The binder in this walk-through, a nanobody, covers a surface of Bradyrhizobium uroporphyrinogen-III synthase built from short helices, loops and the strands beneath them. The surface is largely hydrophobic, with polar and charged residues along one side. All structures and binding effects here come from computation, and none has been measured.

Target sequence: MVALVLARPEINSLSDLNNKNIAITEKQSASSGRVSAALMAAGAAEVQFSEVKTSAIDRLMSGEVAAAVLLASREAADLFPELAGFRTFRVPLTQKARL

Starting binder: EVQLLESGGGLVQAGDSLRLSCAASGRTSSLNAMGWFRQAPGKEREFVAAISLISGNTYYADSVKGRFTISRDNAKNTVYLQMNSLKPEDTAIYYCAATDDIDVLILIMGQGNIYWGQGTQVTVSS

In silico complex, binder last:
């Protein structure tokens, strides 16, 4: 599982998202704890999630948030297109090995 | 219960323009996004462009930005793809897609709410 973080072009690294609003859809919000932990490990220790009903990408495009998070399988993340006008960060979500 | 009908494909030369159309019919009131994908022989289907039917925002793959324009006609539930400055690399079957979630459409995730057209062939000779 990978978190695709689409960000405005001025975001140069994941740490630039510290203290920023990040959109996630209600359909994917159950994974927000995992996404927050992965972002913290990548240097974004404090992010605020805004849950949206319809589209996280549309919220980003409107300028209401600094980034949008989309959850994808590794295969889908590899096929994700480079979208004109956005920065894309791929953040693997750590899965615990066997316990 | 949503049907998508593409038209406008054809054979053109490099540098030419084409305009694709996709008409949606059936239970279209639940659609929040429409877009275009393409698939060249032996390659994965790839995203080209999408438009939000809610916000009107448009999204493009880097490879087509500045050359392709997606637009819509709300009265007919029709979207268009204007393709300018065509290159041989644009040769593919172009598929219209529609869904209730533009984020899902861009991901090409195969989630259960994506409707696909039958495809229209675009061939660009050098």

Residues are numbered sequentially along each chain, without an antibody numbering scheme. At the start, the binder's CDR2 loop surrounds target Asp58, CDR3 lies across target Ile57, Leu70 and Phe80, and the framework meets target Leu79 through Ala84. Each round mutates the incumbent, the best binder so far.

## Round 1: Ser52 and Ser55

Binder Ser52 goes to Tyr and Ser55 to Ala; both serines hydrogen-bond to target Asp58. This binder is predicted to fall far short of the incumbent, and it finds no reliable pose. Alanine cannot replace a hydroxyl, and tyrosine probably holds its own too far out for the carboxylate.

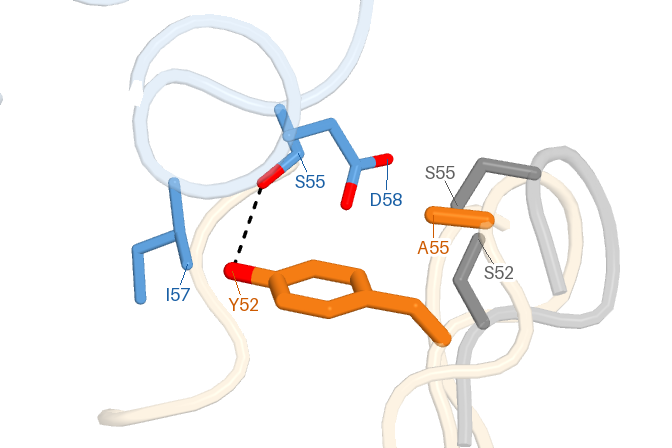
Binder Ser52 to Tyr and Ser55 to Ala near target Ser55, Ile57 and Asp58, with old side chains gray, new ones orange and target residues blue. Throughout, dashed lines are the polar contacts of just the one model drawn; the text goes by what most predictions agree on, which may be fewer bonds.

## Round 2: Ser52 and Ile102

Ser52, bonded to target Asp58, goes to Asn, and Ile102, which grazes target Ser55 and Asp58, goes to Phe. The modelled complex is much tighter, and both mutations carry forward.

Asn52 keeps the Asp58 bond, while Phe102 rests against target Thr54 and makes a backbone hydrogen bond with target Ser55. The pose shifts, bringing binder Leu105 onto target Ile57 and Leu70, although binder Glu44 and Asp103 give up contacts. Better seating of CDR3 may explain the gain, but neither mutation can claim it alone.

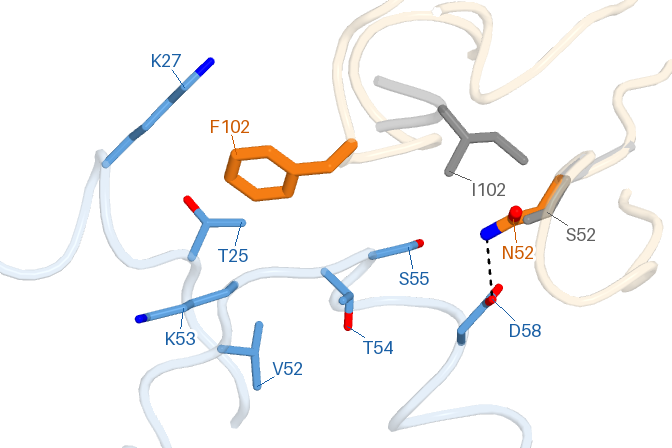
Ile102 to Phe and Ser52 to Asn, superimposed near target Thr54, Ser55 and Asp58.

## Round 3: Tyr59 and Phe102

Tyr59 goes to Asn and Phe102 back to Ile. The tyrosine lies against target Ile57, Met61 and Phe86 and hydrogen-bonds to Asp58; the phenylalanine meets target Thr54 and Ser55. Against the incumbent, the variant loses heavily on predicted affinity and has no dependable pose. The starting binder docks with Ile102, so suspicion falls on losing the tyrosine ring.

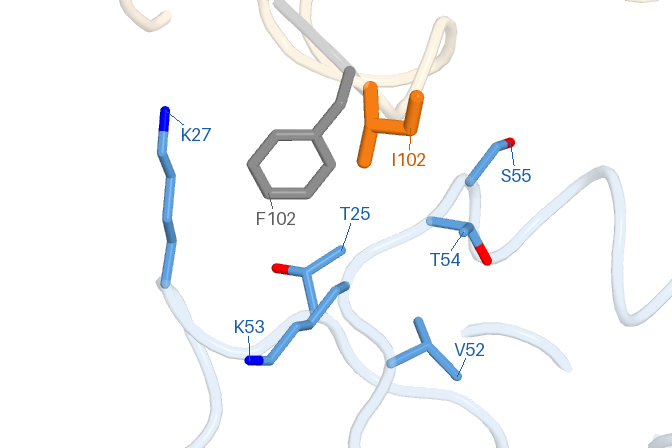
Phe102 to Ile beside target Lys53, Thr54 and Ser55.

## Round 4: Phe102 and Ile108

Phe102, beside target Thr54 and Ser55, and Ile108, against target Phe80, Pro81 and Leu83, both go to Leu. If tested, the variant should come out far behind. In a shifted pose, Leu102 touches Ser55 without the backbone bond, Leu108 holds no lasting contact, and binder Leu105 and Met109 leave target Leu70. Both mutations preserve hydrophobicity, so shape is the likely problem.

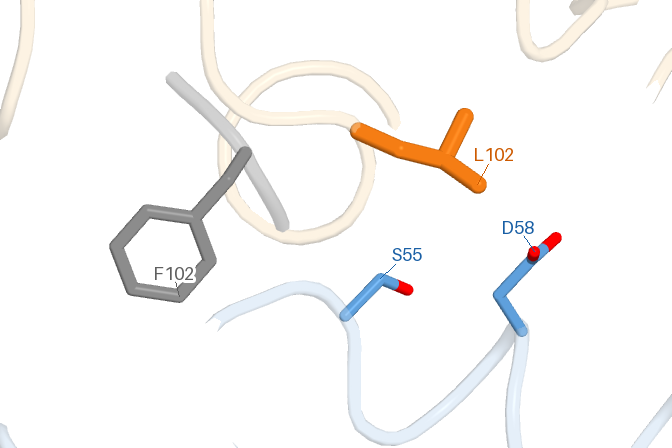
Phe102 to Leu, superimposed near target Ser55 and Asp58.

## Round 5: Phe102 and Val104

Phe102, still at target Thr54 and Ser55, goes to Ser, and Val104, which skims target Ser55 and Ile57, goes to Ile. Together they raise predicted affinity, and this variant becomes the incumbent.

Ser102 keeps the phenylalanine's contacts and adds a hydrogen bond to the backbone of target Lys53, while Ile104 stays marginal. The new bond is the likelier source of the gain, and this polar edge evidently needs no aromatic ring.

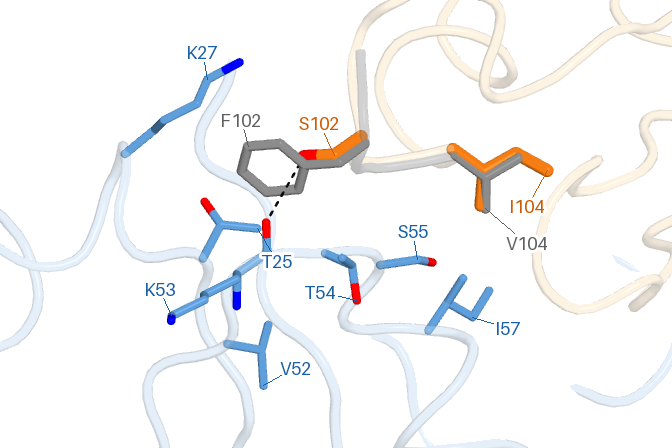
Phe102 to Ser and Val104 to Ile near target Lys53, Thr54, Ser55 and Ile57.

## Round 6: Tyr59 and Ile104

Tyr59, which bridges target Asp58 and its hydrophobic neighbours, goes to Arg, and the lightly engaged Ile104 goes to Gly. This binder is expected to perform far worse, and no convincing pose emerges. Arginine could pair with Asp58 but is probably a poor cover for target Ile57, Met61 and Phe86. Glycine may also loosen CDR3.

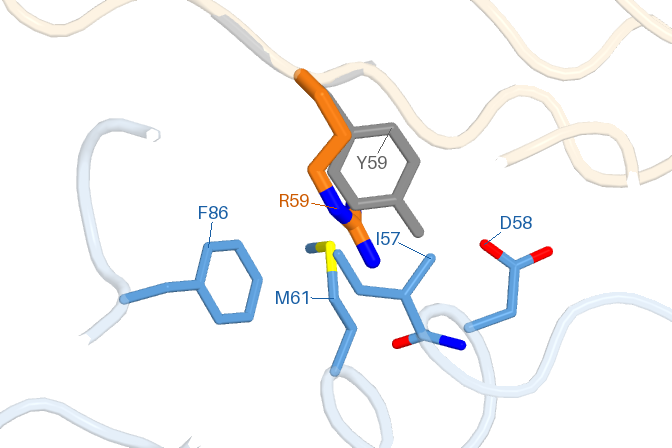
Tyr59 to Arg, superimposed near target Ile57, Asp58, Met61 and Phe86.

## Round 7: Asn52 and Ile104

Asn52, bonded to target Asp58, and Ile104, at the fringe of target Ser55 and Ile57, both go to His. The complex is computed to be much weaker. His52 still bonds to Asp58, and His104 only brushes target Gln28 and Leu71, but binder Ser102 loses its bonds to target Lys53 and Ser55. One or both rings may displace CDR3.

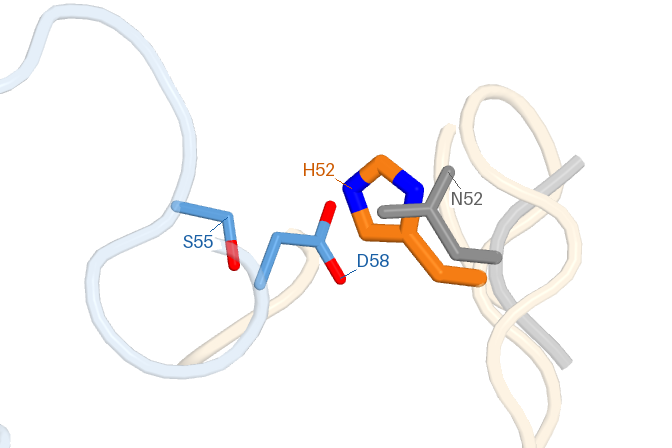
Asn52 to His beside target Ser55 and Asp58.

## Round 8: Tyr59 and Ile104

Tyr59 goes to Lys, giving up its ring against target Ile57, Met61 and Phe86, and Ile104, just reaching target Ser55 and Ile57, goes to Tyr. The variant loses badly on predicted affinity, with no trustworthy pose. Again, a positive charge near target Asp58 seems no substitute for the ring, though bulk at 104 may contribute.

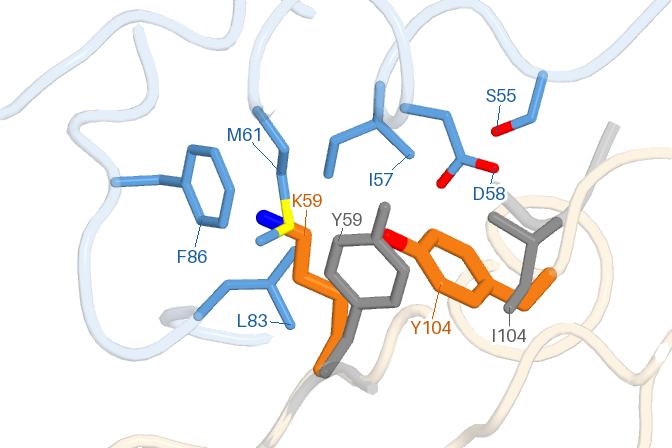
Tyr59 to Lys and Ile104 to Tyr, superimposed near target Ser55, Ile57, Asp58, Met61 and Phe86.

## Round 9: Ile104 and Leu105

The peripheral Ile104 goes to Ala, and Leu105, nestled among target Ile57, Leu70 and Phe80, goes to Phe. In a test, this pair should finish well behind the incumbent. Neither new residue stays in touch with the target, binder Ser102 loses its hydrogen bonds, and binder Tyr59 leaves target Phe86. Plausibly the rigid ring cannot fit where leucine does.

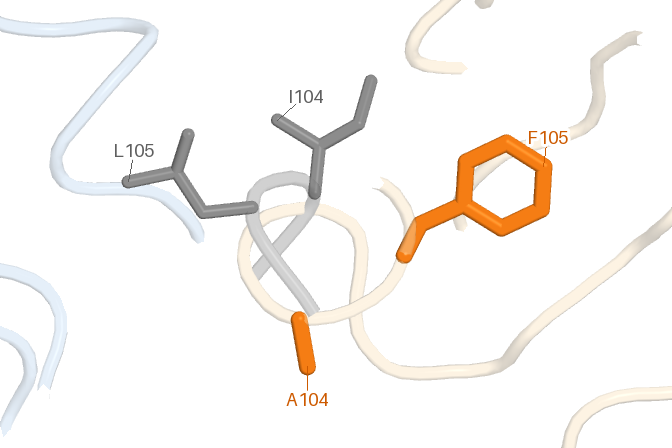
Leu105 to Phe and Ile104 to Ala, superimposed, with no target residue near enough to draw.

## Round 10: Asn52 and Tyr59

Asn52 goes to Gln and Tyr59 to Trp. Both original residues hydrogen-bond to target Asp58, and the tyrosine also covers the hydrophobic patch beside it. The effect is a large drop in predicted affinity.

Trp59 keeps that patch and even reaches target Leu83, but neither new residue bonds to Asp58, and binder Ser55 and Asn57 lose their bonds to it too. Extra hydrophobic contact apparently cannot repay the loss of this network.

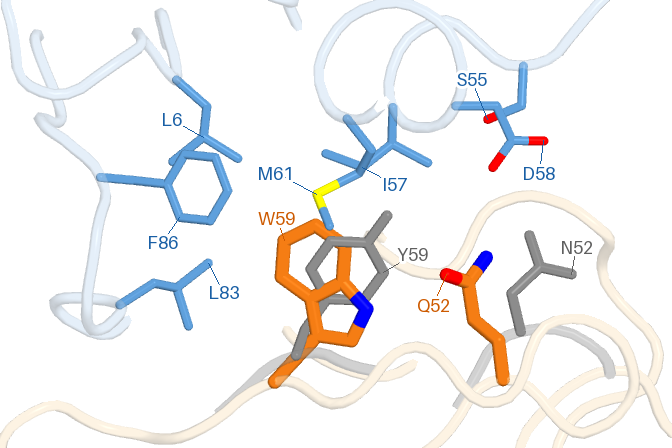
Tyr59 to Trp and Asn52 to Gln near target Ile57, Asp58, Met61, Leu83 and Phe86.

## Round 11: Asp101 and Leu105

Asp101, salt-bridged to target Lys27, and Leu105, against target Ile57, Leu70 and Phe80, both go to Pro. This binder is predicted to trail the incumbent by far, and its placement is uncertain. The mutations remove a charge pair and a hydrophobic anchor, and proline's constrained backbone may distort the loop.

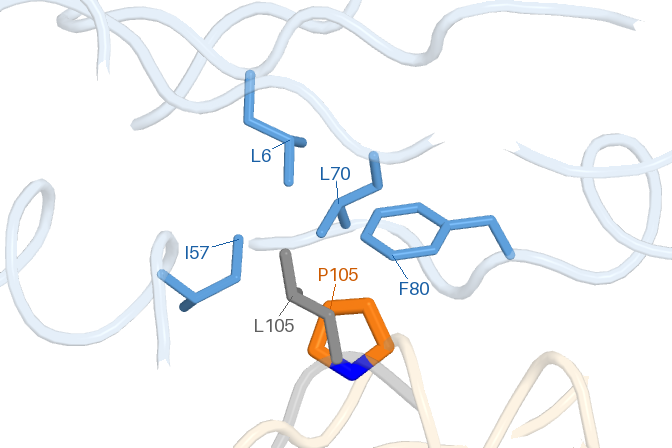
Leu105 to Pro near target Leu6, Ile57, Leu70 and Phe80.

## Round 12: Asp103 and Ile106

Asp103, now resting against target Thr25, goes to Asn, and Ile106, now only glancing off target Leu70, goes to Val. The modelled complex is less tight. Asn103 makes only faint contacts and Val106 none that persist. Binder Asp101 loses its salt bridge and Ser102 its backbone bond with target Ser55, suggesting that these residues help position their neighbours.

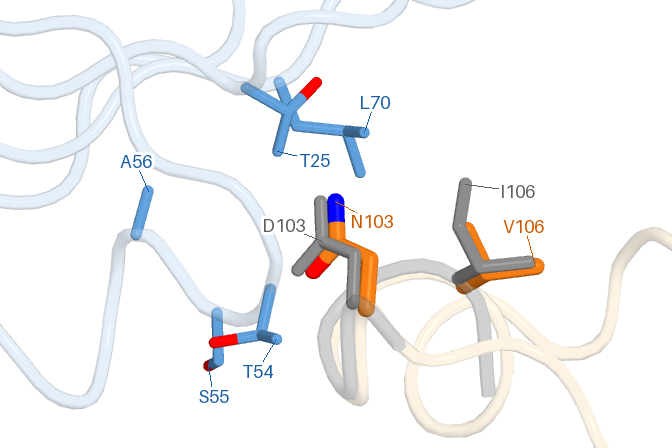
Asp103 to Asn and Ile106 to Val near target Thr25, Thr54 and Leu70.

## Round 13: Asn57 and Ile108

Asn57, hydrogen-bonded to target Asp58, goes to Lys, and Ile108, against target Phe80, Pro81 and Leu83, goes to Met. The incumbent wins on predicted affinity. Lys57 lies along target Asp58 and Met61 without a hydrogen bond or salt bridge, and Met108 misses Pro81. Hydrophobic contacts gained elsewhere apparently do not compensate.

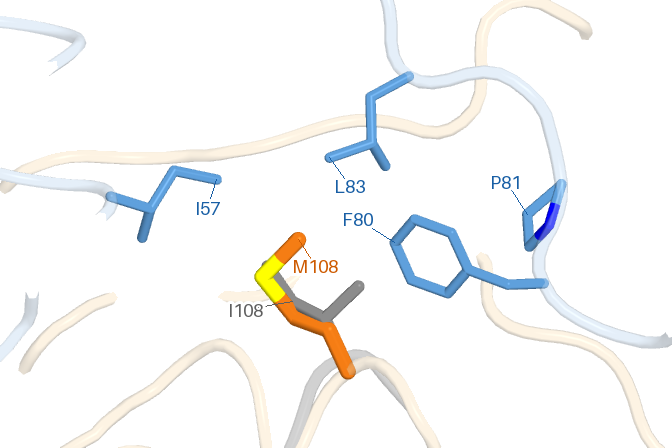
Ile108 to Met near target Phe80, Pro81 and Leu83.

## Round 14: Asn52 and Ser102

Asn52, a partner of target Asp58, goes to Arg, and Ser102, bonded to the backbone of target Lys53 and Ser55, goes to Pro. If tested, the variant should come out behind.

Arg52 gains a salt bridge with Asp58 and a bond to target Ser55, but binder Ser55 and Asn57 lose Asp58. Pro102, lacking both hydroxyl and backbone NH, keeps only its contact with target Thr54. The lost bonds probably outweigh the new ones.

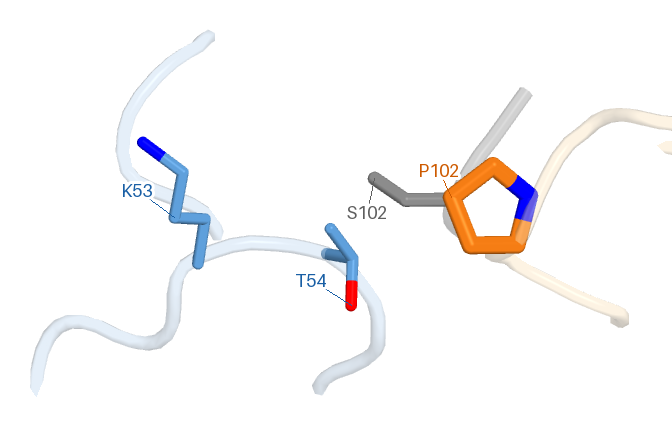
Ser102 to Pro beside target Lys53 and Thr54.

## Round 15: Thr58 and Ile108

Binder Thr58, hardly touching target Met61, and Ile108, spanning target Phe80, Pro81 and Leu83, both go to Leu. Predicted affinity falls sharply. Leu58 remains marginal, Leu108 retains only Phe80, and binder Leu105 loses Phe80. Taken with rounds 4 and 13, this suggests that isoleucine's branching suits the site, though position 108 never changes alone.

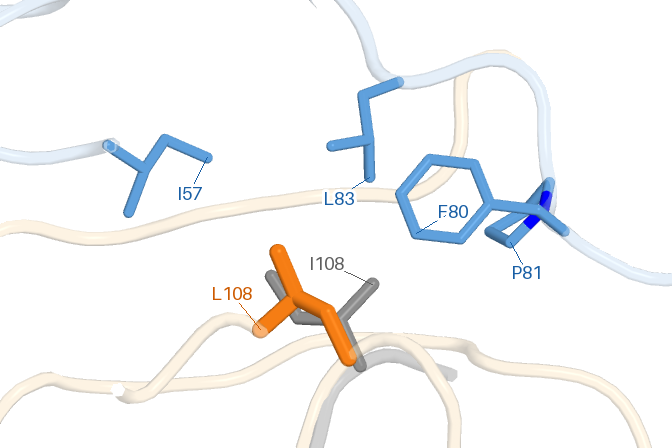
Ile108 to Leu near target Phe80, Pro81 and Leu83.

## Round 16: Tyr59 and Asp103

Tyr59, at target Ile57, Asp58, Met61 and Phe86, goes to Arg, and Asp103, against target Thr25, goes to Glu. This binder is computed to do far worse and settles into no clear pose. Every non-aromatic replacement at 59 has ended this way, which points there, although the longer acid may also hurt.

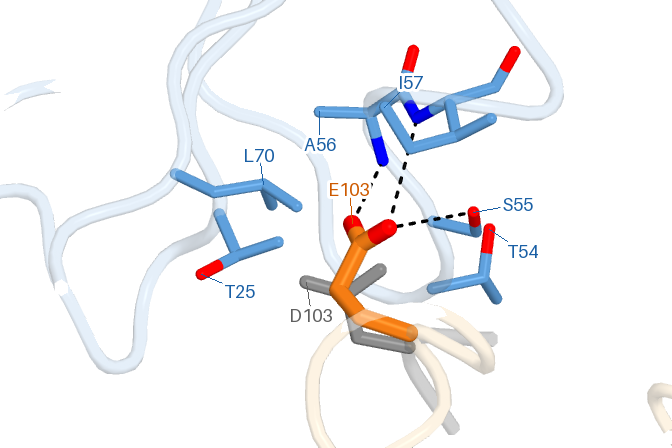
Asp103 to Glu near target Thr25, Thr54, Ser55 and Leu70.

## Round 17: Met109 and Gln111

Met109, against target Leu70, Ala72, Ala76 and Phe80, goes to Ala, and Gln111, against target Ala76, goes to Ile. The complex is predicted to be tighter, so both mutations are kept. Ala109 retains only Phe80, and Ile111 lightly touches Ala72 and Ala76. Contact shrinks, so the contacts do not explain this gain.

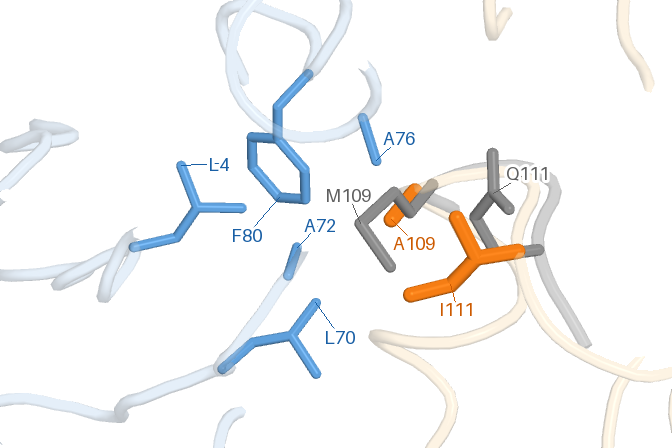
Met109 to Ala and Gln111 to Ile near target Leu70, Ala72, Ala76 and Phe80.

## What the target wants

The round 17 variant is the best overall, with a confidently modelled interface and predicted binding far better than the start. It carries Ser52 to Asn, Ile102 to Ser, Val104 to Ile, Met109 to Ala and Gln111 to Ile.

Final binder: EVQLLESGGGLVQAGDSLRLSCAASGRTSSLNAMGWFRQAPGKEREFVAAINLISGNTYYADSVKGRFTISRDNAKNTVYLQMNSLKPEDTAIYYCAATDDSDILILIAGIGNIYWGQGTQVTVSS

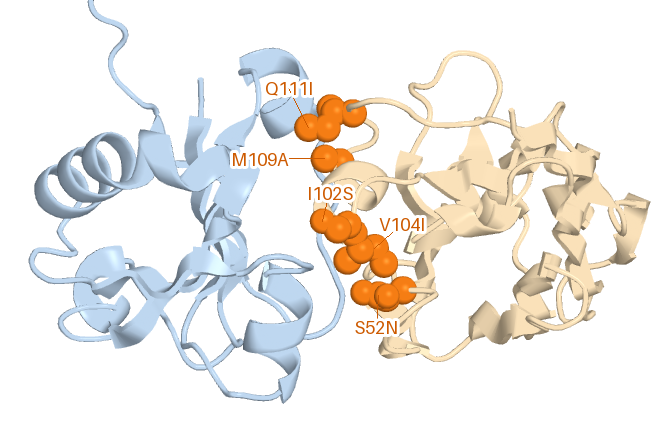
The final complex, with the target pale blue, the binder pale orange and side chains that differ from the start as orange spheres.

The predictions favor surrounding target Asp58 with compact hydrogen-bond donors at binder positions 52, 55 and 57, plus Tyr59, whose ring also covers target Ile57, Met61 and Phe86. On the hydrophobic face, they favor Leu105 against target Ile57, Leu70 and Phe80, and Ile108 against target Phe80, Pro81 and Leu83. At the polar edge, they favor Ser102 bonding to the backbone of target Lys53, with Asp101 facing target Lys27 and Asp103 beside target Thr25. The framework, never mutated, adds Phe47 against target Pro81 and Leu83, and backbone bonds from Tyr60 and Asp62 to target Ala84 and Glu82.

Because mutations come in pairs, individual blame remains an inference. Still, the predictions argue against replacing Tyr59, placing long or bulky side chains around target Asp58, putting proline into the contacting stretch of CDR3, and treating hydrophobic residues as interchangeable at binder positions 105 and 108.